# Swaps in a minibinder against a Cytobacillus HPr domain-containing protein

Target, HPr domain-containing protein from Cytobacillus: MNRKIISSSLKFEKSLNIKKMIAIYQTAYKYDGTIYFLYQHNVVIPSHLSKLVTFLMMVRPKDELKVIVEGTEPEEILIQIKTLCTNDVHFTAEPKSLLLNRSVHV

Starting binder: MSRRKRRLIRQLARALRRGDERRARRIARKIERYLSRRDRRLLRMYVRMALENQDDPEILEMIIISLVGFLIFAFANN

Here is the predicted structure of the unmutated complex.
């Protein structure tokens, strides 16, 4: 099995603009795997443009957005998402610990 | 969802595609009567984004598609 689970947190100094939200959607849409966005007890999978954009509109500046990636080469897609968000983004988490937690789940 | 709500969504999308700010805001106020306080705020943000992106048809259409999906969901959940 070539699928892994990783996570990272993103912290935005400014609200995302609509062009970046759309770019995030388009990037996630092409990914062979599942991406989860978590904010304030809400979770979204970016399978629907409207759900992702509406969700991202609610993320306040300086709050943390958690991204969980499950699939092939999840580090690469996480880097792409972080690059799209690069305007004062601070990265706060390492992926390794989530892989261990997921394997104990069942 | 009622025929009236579907018609309002279509009318709003049309007004935004045309850049008709006065008509778009009038239709949006009618839609707000069916929405929670949070969803009213989100609707106003969508309308603002569409009016601000009239010069980029690809971005404008994606904003409108997203707005329509948001309203369909909001009306389904009351």
């Amino acid at each position: 099995m070539n699928r892994k689970i990783i996570s990272s947190s993103l912290k935005f100094e400014k609200s995302l603009n609509i062009k970046k939200m759309i770019a995030i959607y388009q990037t996630a849409y092409k990914y062979d795997g599942t991406i989860y966005f978590l904010y304030q007890h809400n979770v979204v999978i970016p399978s629907h443009l409207s759900k992702l954009v509406t969700f991202l509109m609610m993320v306040r500046p300086k709050d943390e957005l958690k991204v969980i990636v499950e699939g092939t080469e999840p580090e690469e897609i996480l880097i792409q998402i972080k690059t799209l968000c690069t305007n004062d983004v601070h990265f706060t988490a390492e992926p390794k610990s989530l892989l261990l937690n997921r394997s104990v789940h069942v | 969802m009622s025929r009236r709500k579907r018609r309002l969504i279509r009318q709003l999308a049309r007004a935004l595609r045309r850049g008709d700010e006065r008509r778009a805001r009038r239709i949006a106020r009618k839609i707000e009567r069916y929405l929670s306080r949070r969803d009213r705020r989100l609707l106003r943000m969508y309308v603002r984004m569409a009016l601000e992106n009239q010069d980029d048809p690809e971005i404008l259409e994606m904003i409108i598609i997203s707005l329509v999906g948001f309203l369909i969901f909001a009306f389904a959940n009351n």

All structures and outcomes were computed rather than measured, each effect coming from a comparison of predicted interfaces.

## I72->S

Binder residue I72, in helix 4, had no consistent contact with the target. The I72->S mutant was predicted to be a better binder than the starting design and became the incumbent. Serine made no consistent contact either, so the contacts did not explain the gain.

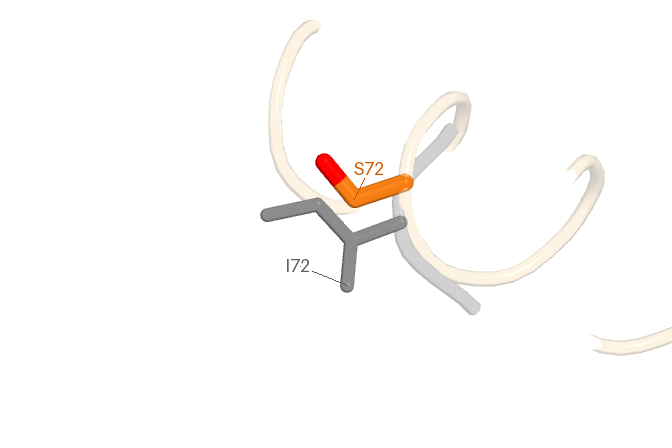
Close-up of I72->S, with the old side chain gray and the new one orange; target residues, blue in these views, are too distant to appear here. Throughout, dashed lines are the polar contacts of just the one model drawn; some don't hold up in repeat predictions, and the text doesn't count them.

## L42->N

L42, in helix 3, lay against target M57. The mutant was predicted to bind less tightly than the incumbent. Asparagine still reached M57, but binder M49 no longer did. In this setting, a polar amide probably gave the methionine poorer cover than leucine had.

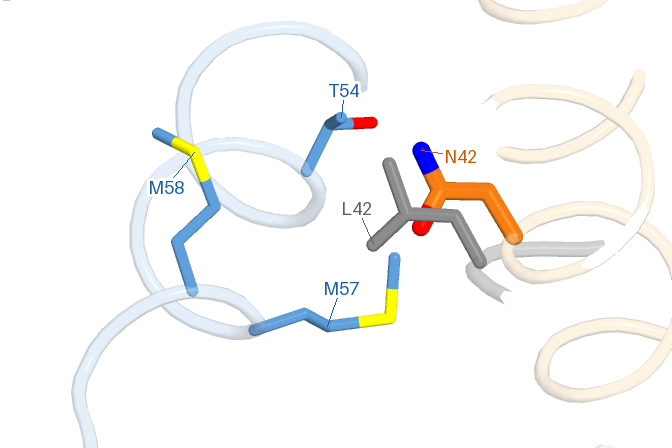
L42->N beside target T54, M57 and M58.

## L42->F, N53->L and I59->G

L42 touched target M57, loop residue N53 grazed target I18 and K19, and I59 in helix 4 rested on target K19 and I22. The mutant's complex was predicted to be far looser than the incumbent's. It could not be modelled reliably. Glycine removes a side chain and tends to destabilize helices, but no single swap could be blamed.

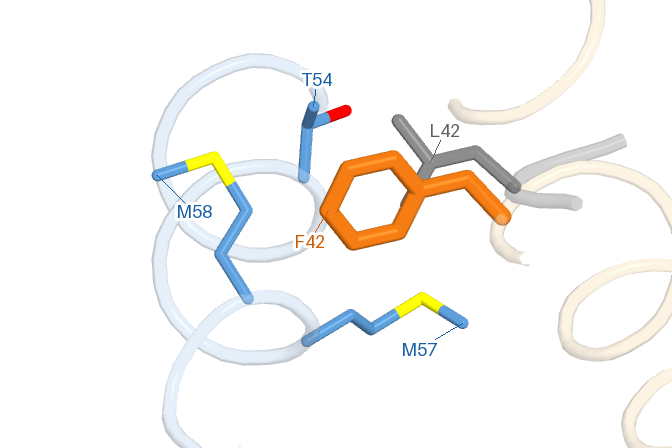
L42->F near target T54, M57 and M58.

## L42->N and Y46->L

Both helix 3 residues touched target M57, and Y46 also met target V53 and hydrogen-bonded to target T54. With both swaps installed, the binder was predicted to be greatly inferior. No dependable binding arrangement emerged. Shrinking the tyrosine while making its neighbor polar may have left this version of helix 3 with too little grip.

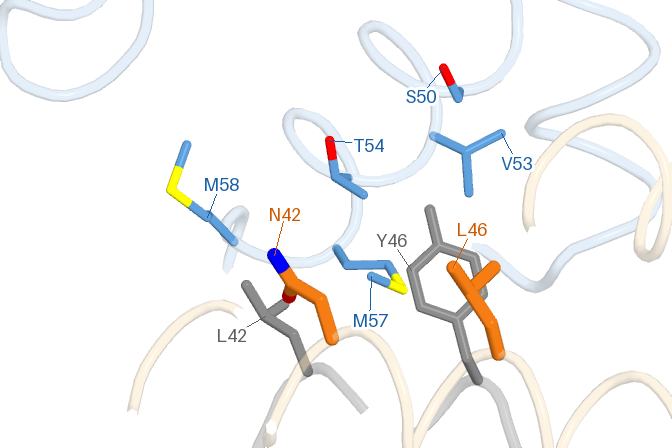
Y46->L and L42->N with target S50, V53, T54, M57 and M58.

## M45->R and M49->S

In helix 3, M45 contacted target M57, and M49 contacted target I18 and M57. Together the swaps were predicted to favor complex formation, and both were carried forward. R45 retained M57 and hydrogen-bonded to the backbone of target L16 and M57, while S49 touched only I18. Binder Y46 gained target I18, and binder M62 gained target Q26. Arginine's long chain and hydrogen-bond donors plausibly suited the backbone carbonyls, with serine perhaps making room, though neither swap was tested alone.

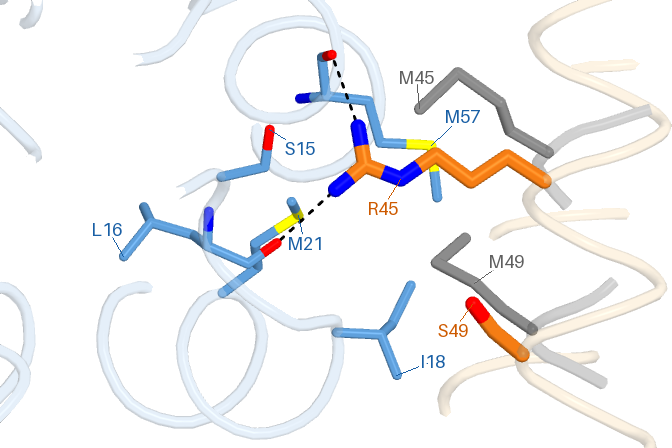
M45->R and M49->S among target S15, L16, I18, M21 and M57.

## M62->E

M62, in helix 4, sat against target I22, Q26 and L49. The predicted outcome for target engagement was a large loss. Glutamate kept I22 and L49 but lost Q26. Placing a charge against these hydrophobic side chains was probably costly.

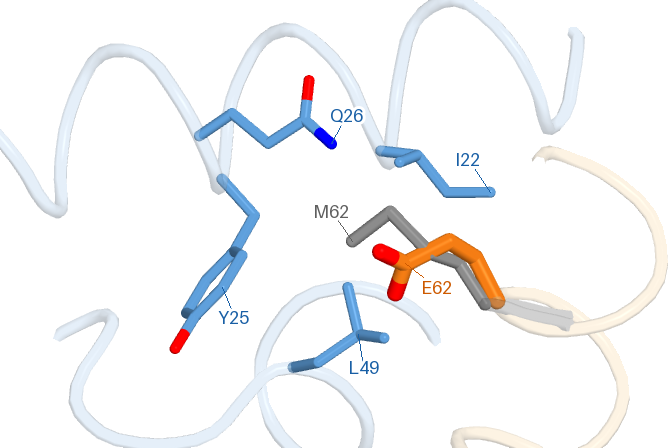
M62->E facing target I22, Y25, Q26 and L49.

## M62->L

The incumbent's M62 spanned target I22, Q26 and L49. The leucine mutant was modelled as a much worse binder. It also missed Q26, while binder I63 lost target I18 and binder F70 lost target T54. Hydrophobicity alone was evidently insufficient, suggesting that methionine's reach and unbranched shape mattered.

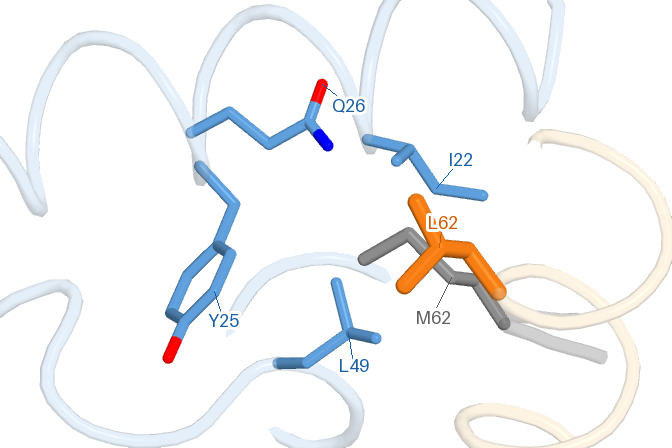
M62->L facing target I22, Y25, Q26 and L49.

## D39->Y, M62->L and S66->V

D39, in helix 3, had no persistent target contact. In helix 4, M62 touched target I22, Q26 and L49, and S66 touched target L49 and S50. This mutant was expected to bind far less tightly than the incumbent. Y39 found no partner, L62 retained only I22, and V66 added target V53. Binder N53 gained a hydrogen bond to target K19, but binder R38 left target M58. M62->L, damaging alone, could have accounted for the decline.

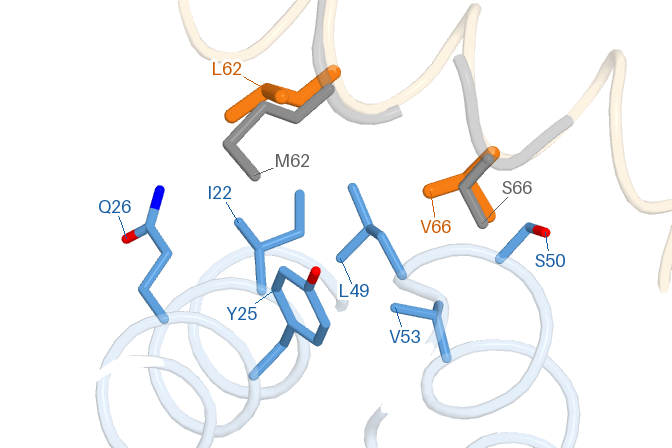
S66->V and M62->L with target I22, Y25, Q26, L49, S50 and V53.

## L42->N with R45 and S49 present

L42 still leaned on target M57 in the incumbent. The mutant's complex was computed to be looser. N42 kept that contact, but binder R38 lost target M58, binder Y46 lost its hydrogen bond to target T54, and binder I63 shifted from target I18 to I22. Asparagine on its own seemed to unsettle the neighboring contacts.

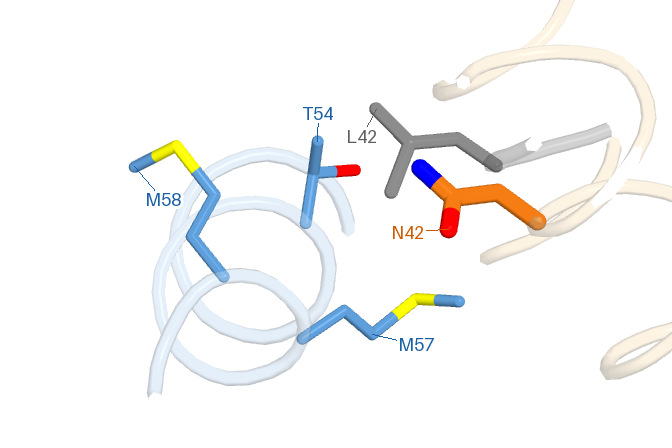
L42->N next to target T54, M57 and M58.

## R45->Y, Y46->F and I59->Y

R45 bonded to the backbone of target L16 and M57. Y46 touched target I18, V53 and M57 and bonded to T54, while I59 met target K19 and I22. With these swaps, the binder was expected to prove far inferior. Its placement on the target was uncertain. Losing the guanidinium and the position 46 hydroxyl, or adding bulky rings, could each have contributed.

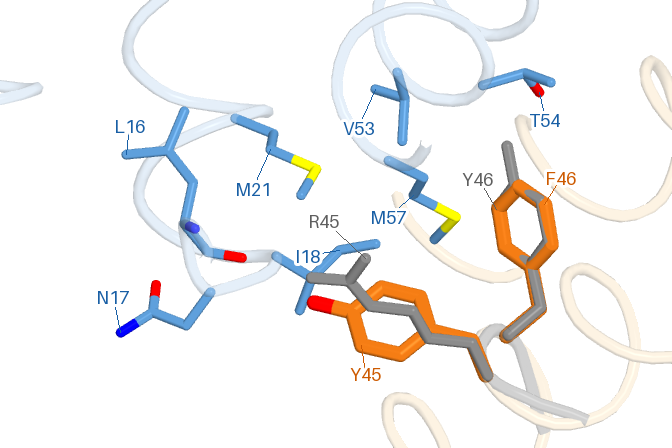
Y46->F and R45->Y laid onto the earlier design's pose, near target L16, I18, V53, T54 and M57.

## N53->L

N53, in the binder's loop, only brushed target I18 and K19. The swap was predicted to strongly disfavor complex formation. Leucine held no lasting target contact, although binder D56 gained a salt bridge to target K19. The contacts did not account for so large a loss; asparagine may have supported the loop's shape.

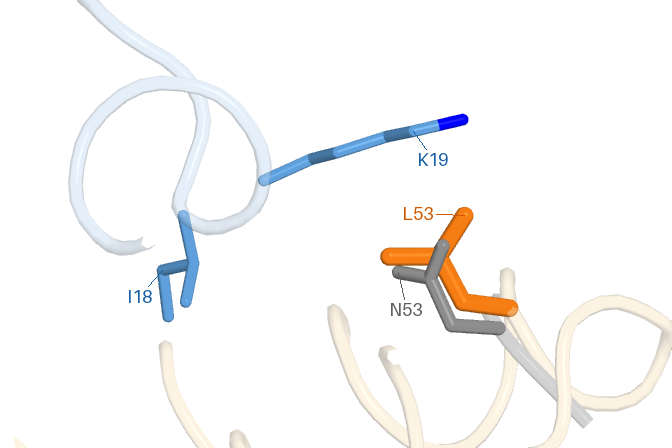
N53->L near target I18 and K19.

## R41->K and M62->L

R41, in helix 3, made no regular target contact, whereas M62 engaged target I22, Q26 and L49. The computed effect on engagement was a large loss. K41 stayed clear of the target, and L62 again missed Q26. Binder R38 lost target M58, and binder Y46 and S49 lost target I18. The result resembled that of M62->L alone, leaving the lysine's effect unknown.

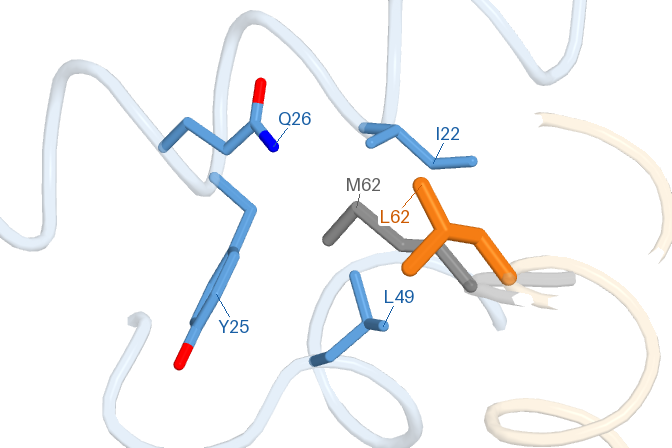
M62->L with target I22, Y25, Q26 and L49.

## Y46->L and S66->V

Y46 contacted target I18, V53 and M57 and bonded to T54, while S66 lay against target L49 and S50. The mutant was predicted to be a far worse binder than the incumbent. L46 kept only I18 and M57, V66 added V53, and binder I63 lost I18. The missing hydrogen bond or crowding by valine may have been responsible.

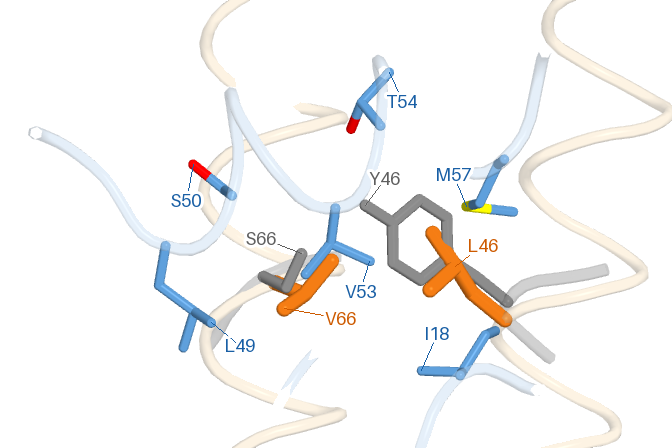
Y46->L and S66->V against target I18, L49, S50, V53, T54 and M57.

## L42->D, R45->I and F70->A

L42 and R45 both touched target M57, with R45 also bonding to the target backbone. F70, in helix 4, covered target T54. The mutant was predicted to bind much less tightly, and no trustworthy complex was obtained. A charge beside M57, the loss of arginine's donors and the removal of an aromatic ring were all plausible causes.

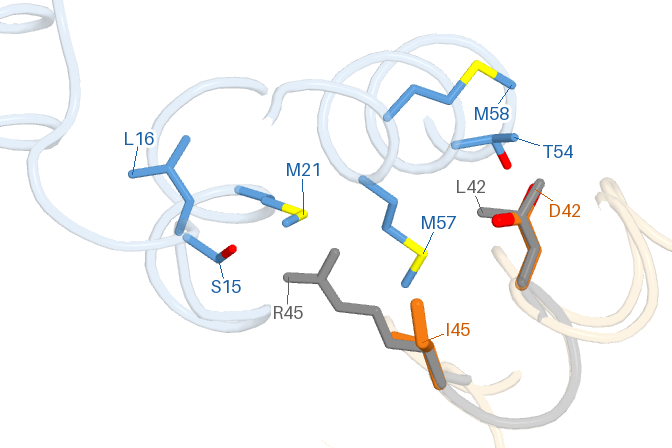
R45->I and L42->D laid onto the earlier design's pose, near target L16, M21, T54, M57 and M58.

## D39->Y, L42->N and Y46->L

D39 lacked a stable target contact, L42 touched target M57, and Y46 met target I18, V53, T54 and M57. The mutant's complex was predicted to be tighter, and it became the incumbent.

Y39 rested on target M58, N42 on M57, and L46 on I18 and M57. In helix 4, S66 moved from target L49 to V53, F70 gained M57 and F73 gained T54. Binder R45 lost its packing against M57, and binder I63 lost I18. The smaller residue at 46 may have let helix 4 settle closer while Y39 supplied new hydrophobic cover. Each swap had appeared in losing mutants, so the benefit seemed to depend on the combination and its background.

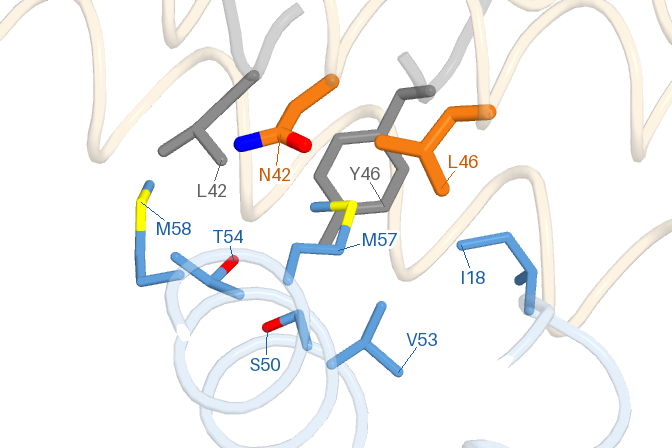
Y46->L and L42->N with target I18, S50, V53, T54, M57 and M58.

## R14->D, A28->L and L46->F

R14 in helix 1 and A28 in helix 2 had no sustained target contacts, while L46 touched target I18 and M57. With these swaps, the binder was predicted to be much inferior. D14 and L28 remained off the interface. F46 added target V53 and binder R45 regained M57, but binder F70 lost M57. The ring may have displaced helix 4, although the distant swaps could also have disturbed the fold.

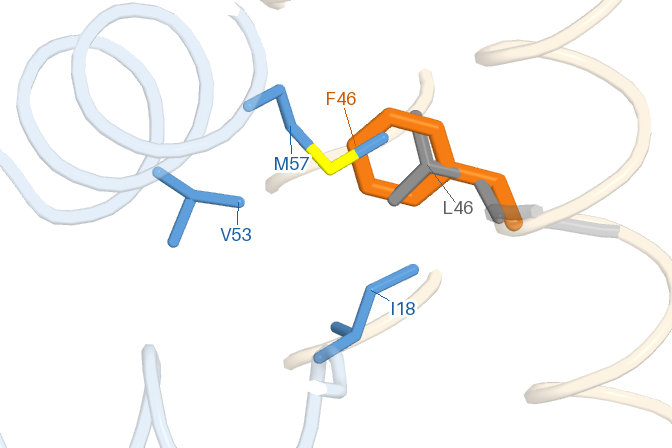
L46->F against target I18, V53 and M57.

## S66->V

In the incumbent, S66 touched target V53. The swap was computed to strongly disfavor complex formation. Valine kept V53 and added target L49, so lost contact was not the explanation. Its branched side chain may have crowded a close approach or strained helix 4, consistent with the losses in both earlier mutants carrying it.

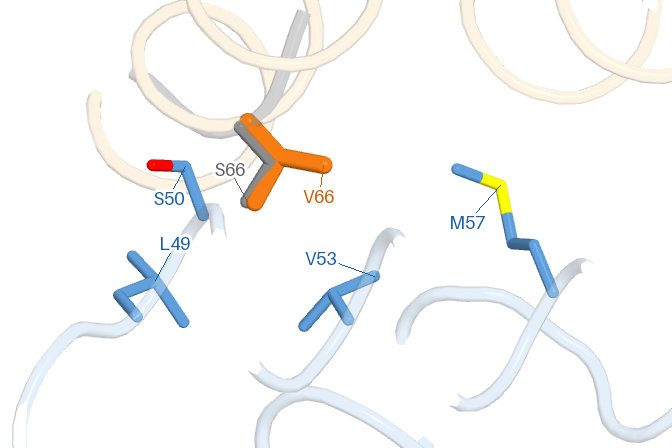
S66->V beside target L49, S50, V53 and M57.

## The final design

The best design overall carried D39->Y, L42->N, M45->R, Y46->L, M49->S and I72->S. Its interface was modelled with confidence, and it was predicted to bind far better than the starting binder.

Final sequence: MSRRKRRLIRQLARALRRGDERRARRIARKIERYLSRRYRRNLRRLVRSALENQDDPEILEMIIISLVGFLSFAFANN

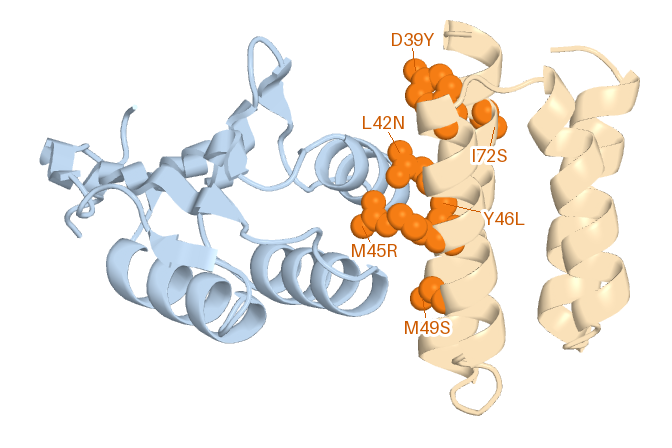
The final complex, with the target pale blue, the binder pale orange and side chains that differ from the start shown as orange spheres.

## What the target wants from a binder

The predictions favored binder helices 3 and 4 covering a largely hydrophobic target surface. The clearest preference was for long, flexible methionine at binder position 62, against target I22, Y25, Q26 and L49. Small serine was preferred at 66, against target V53. Nearby, binder I65 met target L49, and the rings of F70 and F73 covered target T54, with F70 also reaching M57, though these residues were not tested individually.

On helix 3, the predictions favored arginine at 45, bonding to the backbone of target L16, paired with serine at 49 beside target I18. Y39, N42 and L46 were favored as a set, joining binder R38 to cover target M58, M57 and I18. Asparagine was preferred at loop position 53, near target K19, and serine at 72 helped without touching the target.

The predictions argued against glutamate or leucine at 62, leucine at 53, valine at 66, and asparagine at 42 without its accompanying swaps. Extra hydrophobic contact alone did not ensure better predicted binding; side chains apparently had to leave room for both helices to settle onto the target.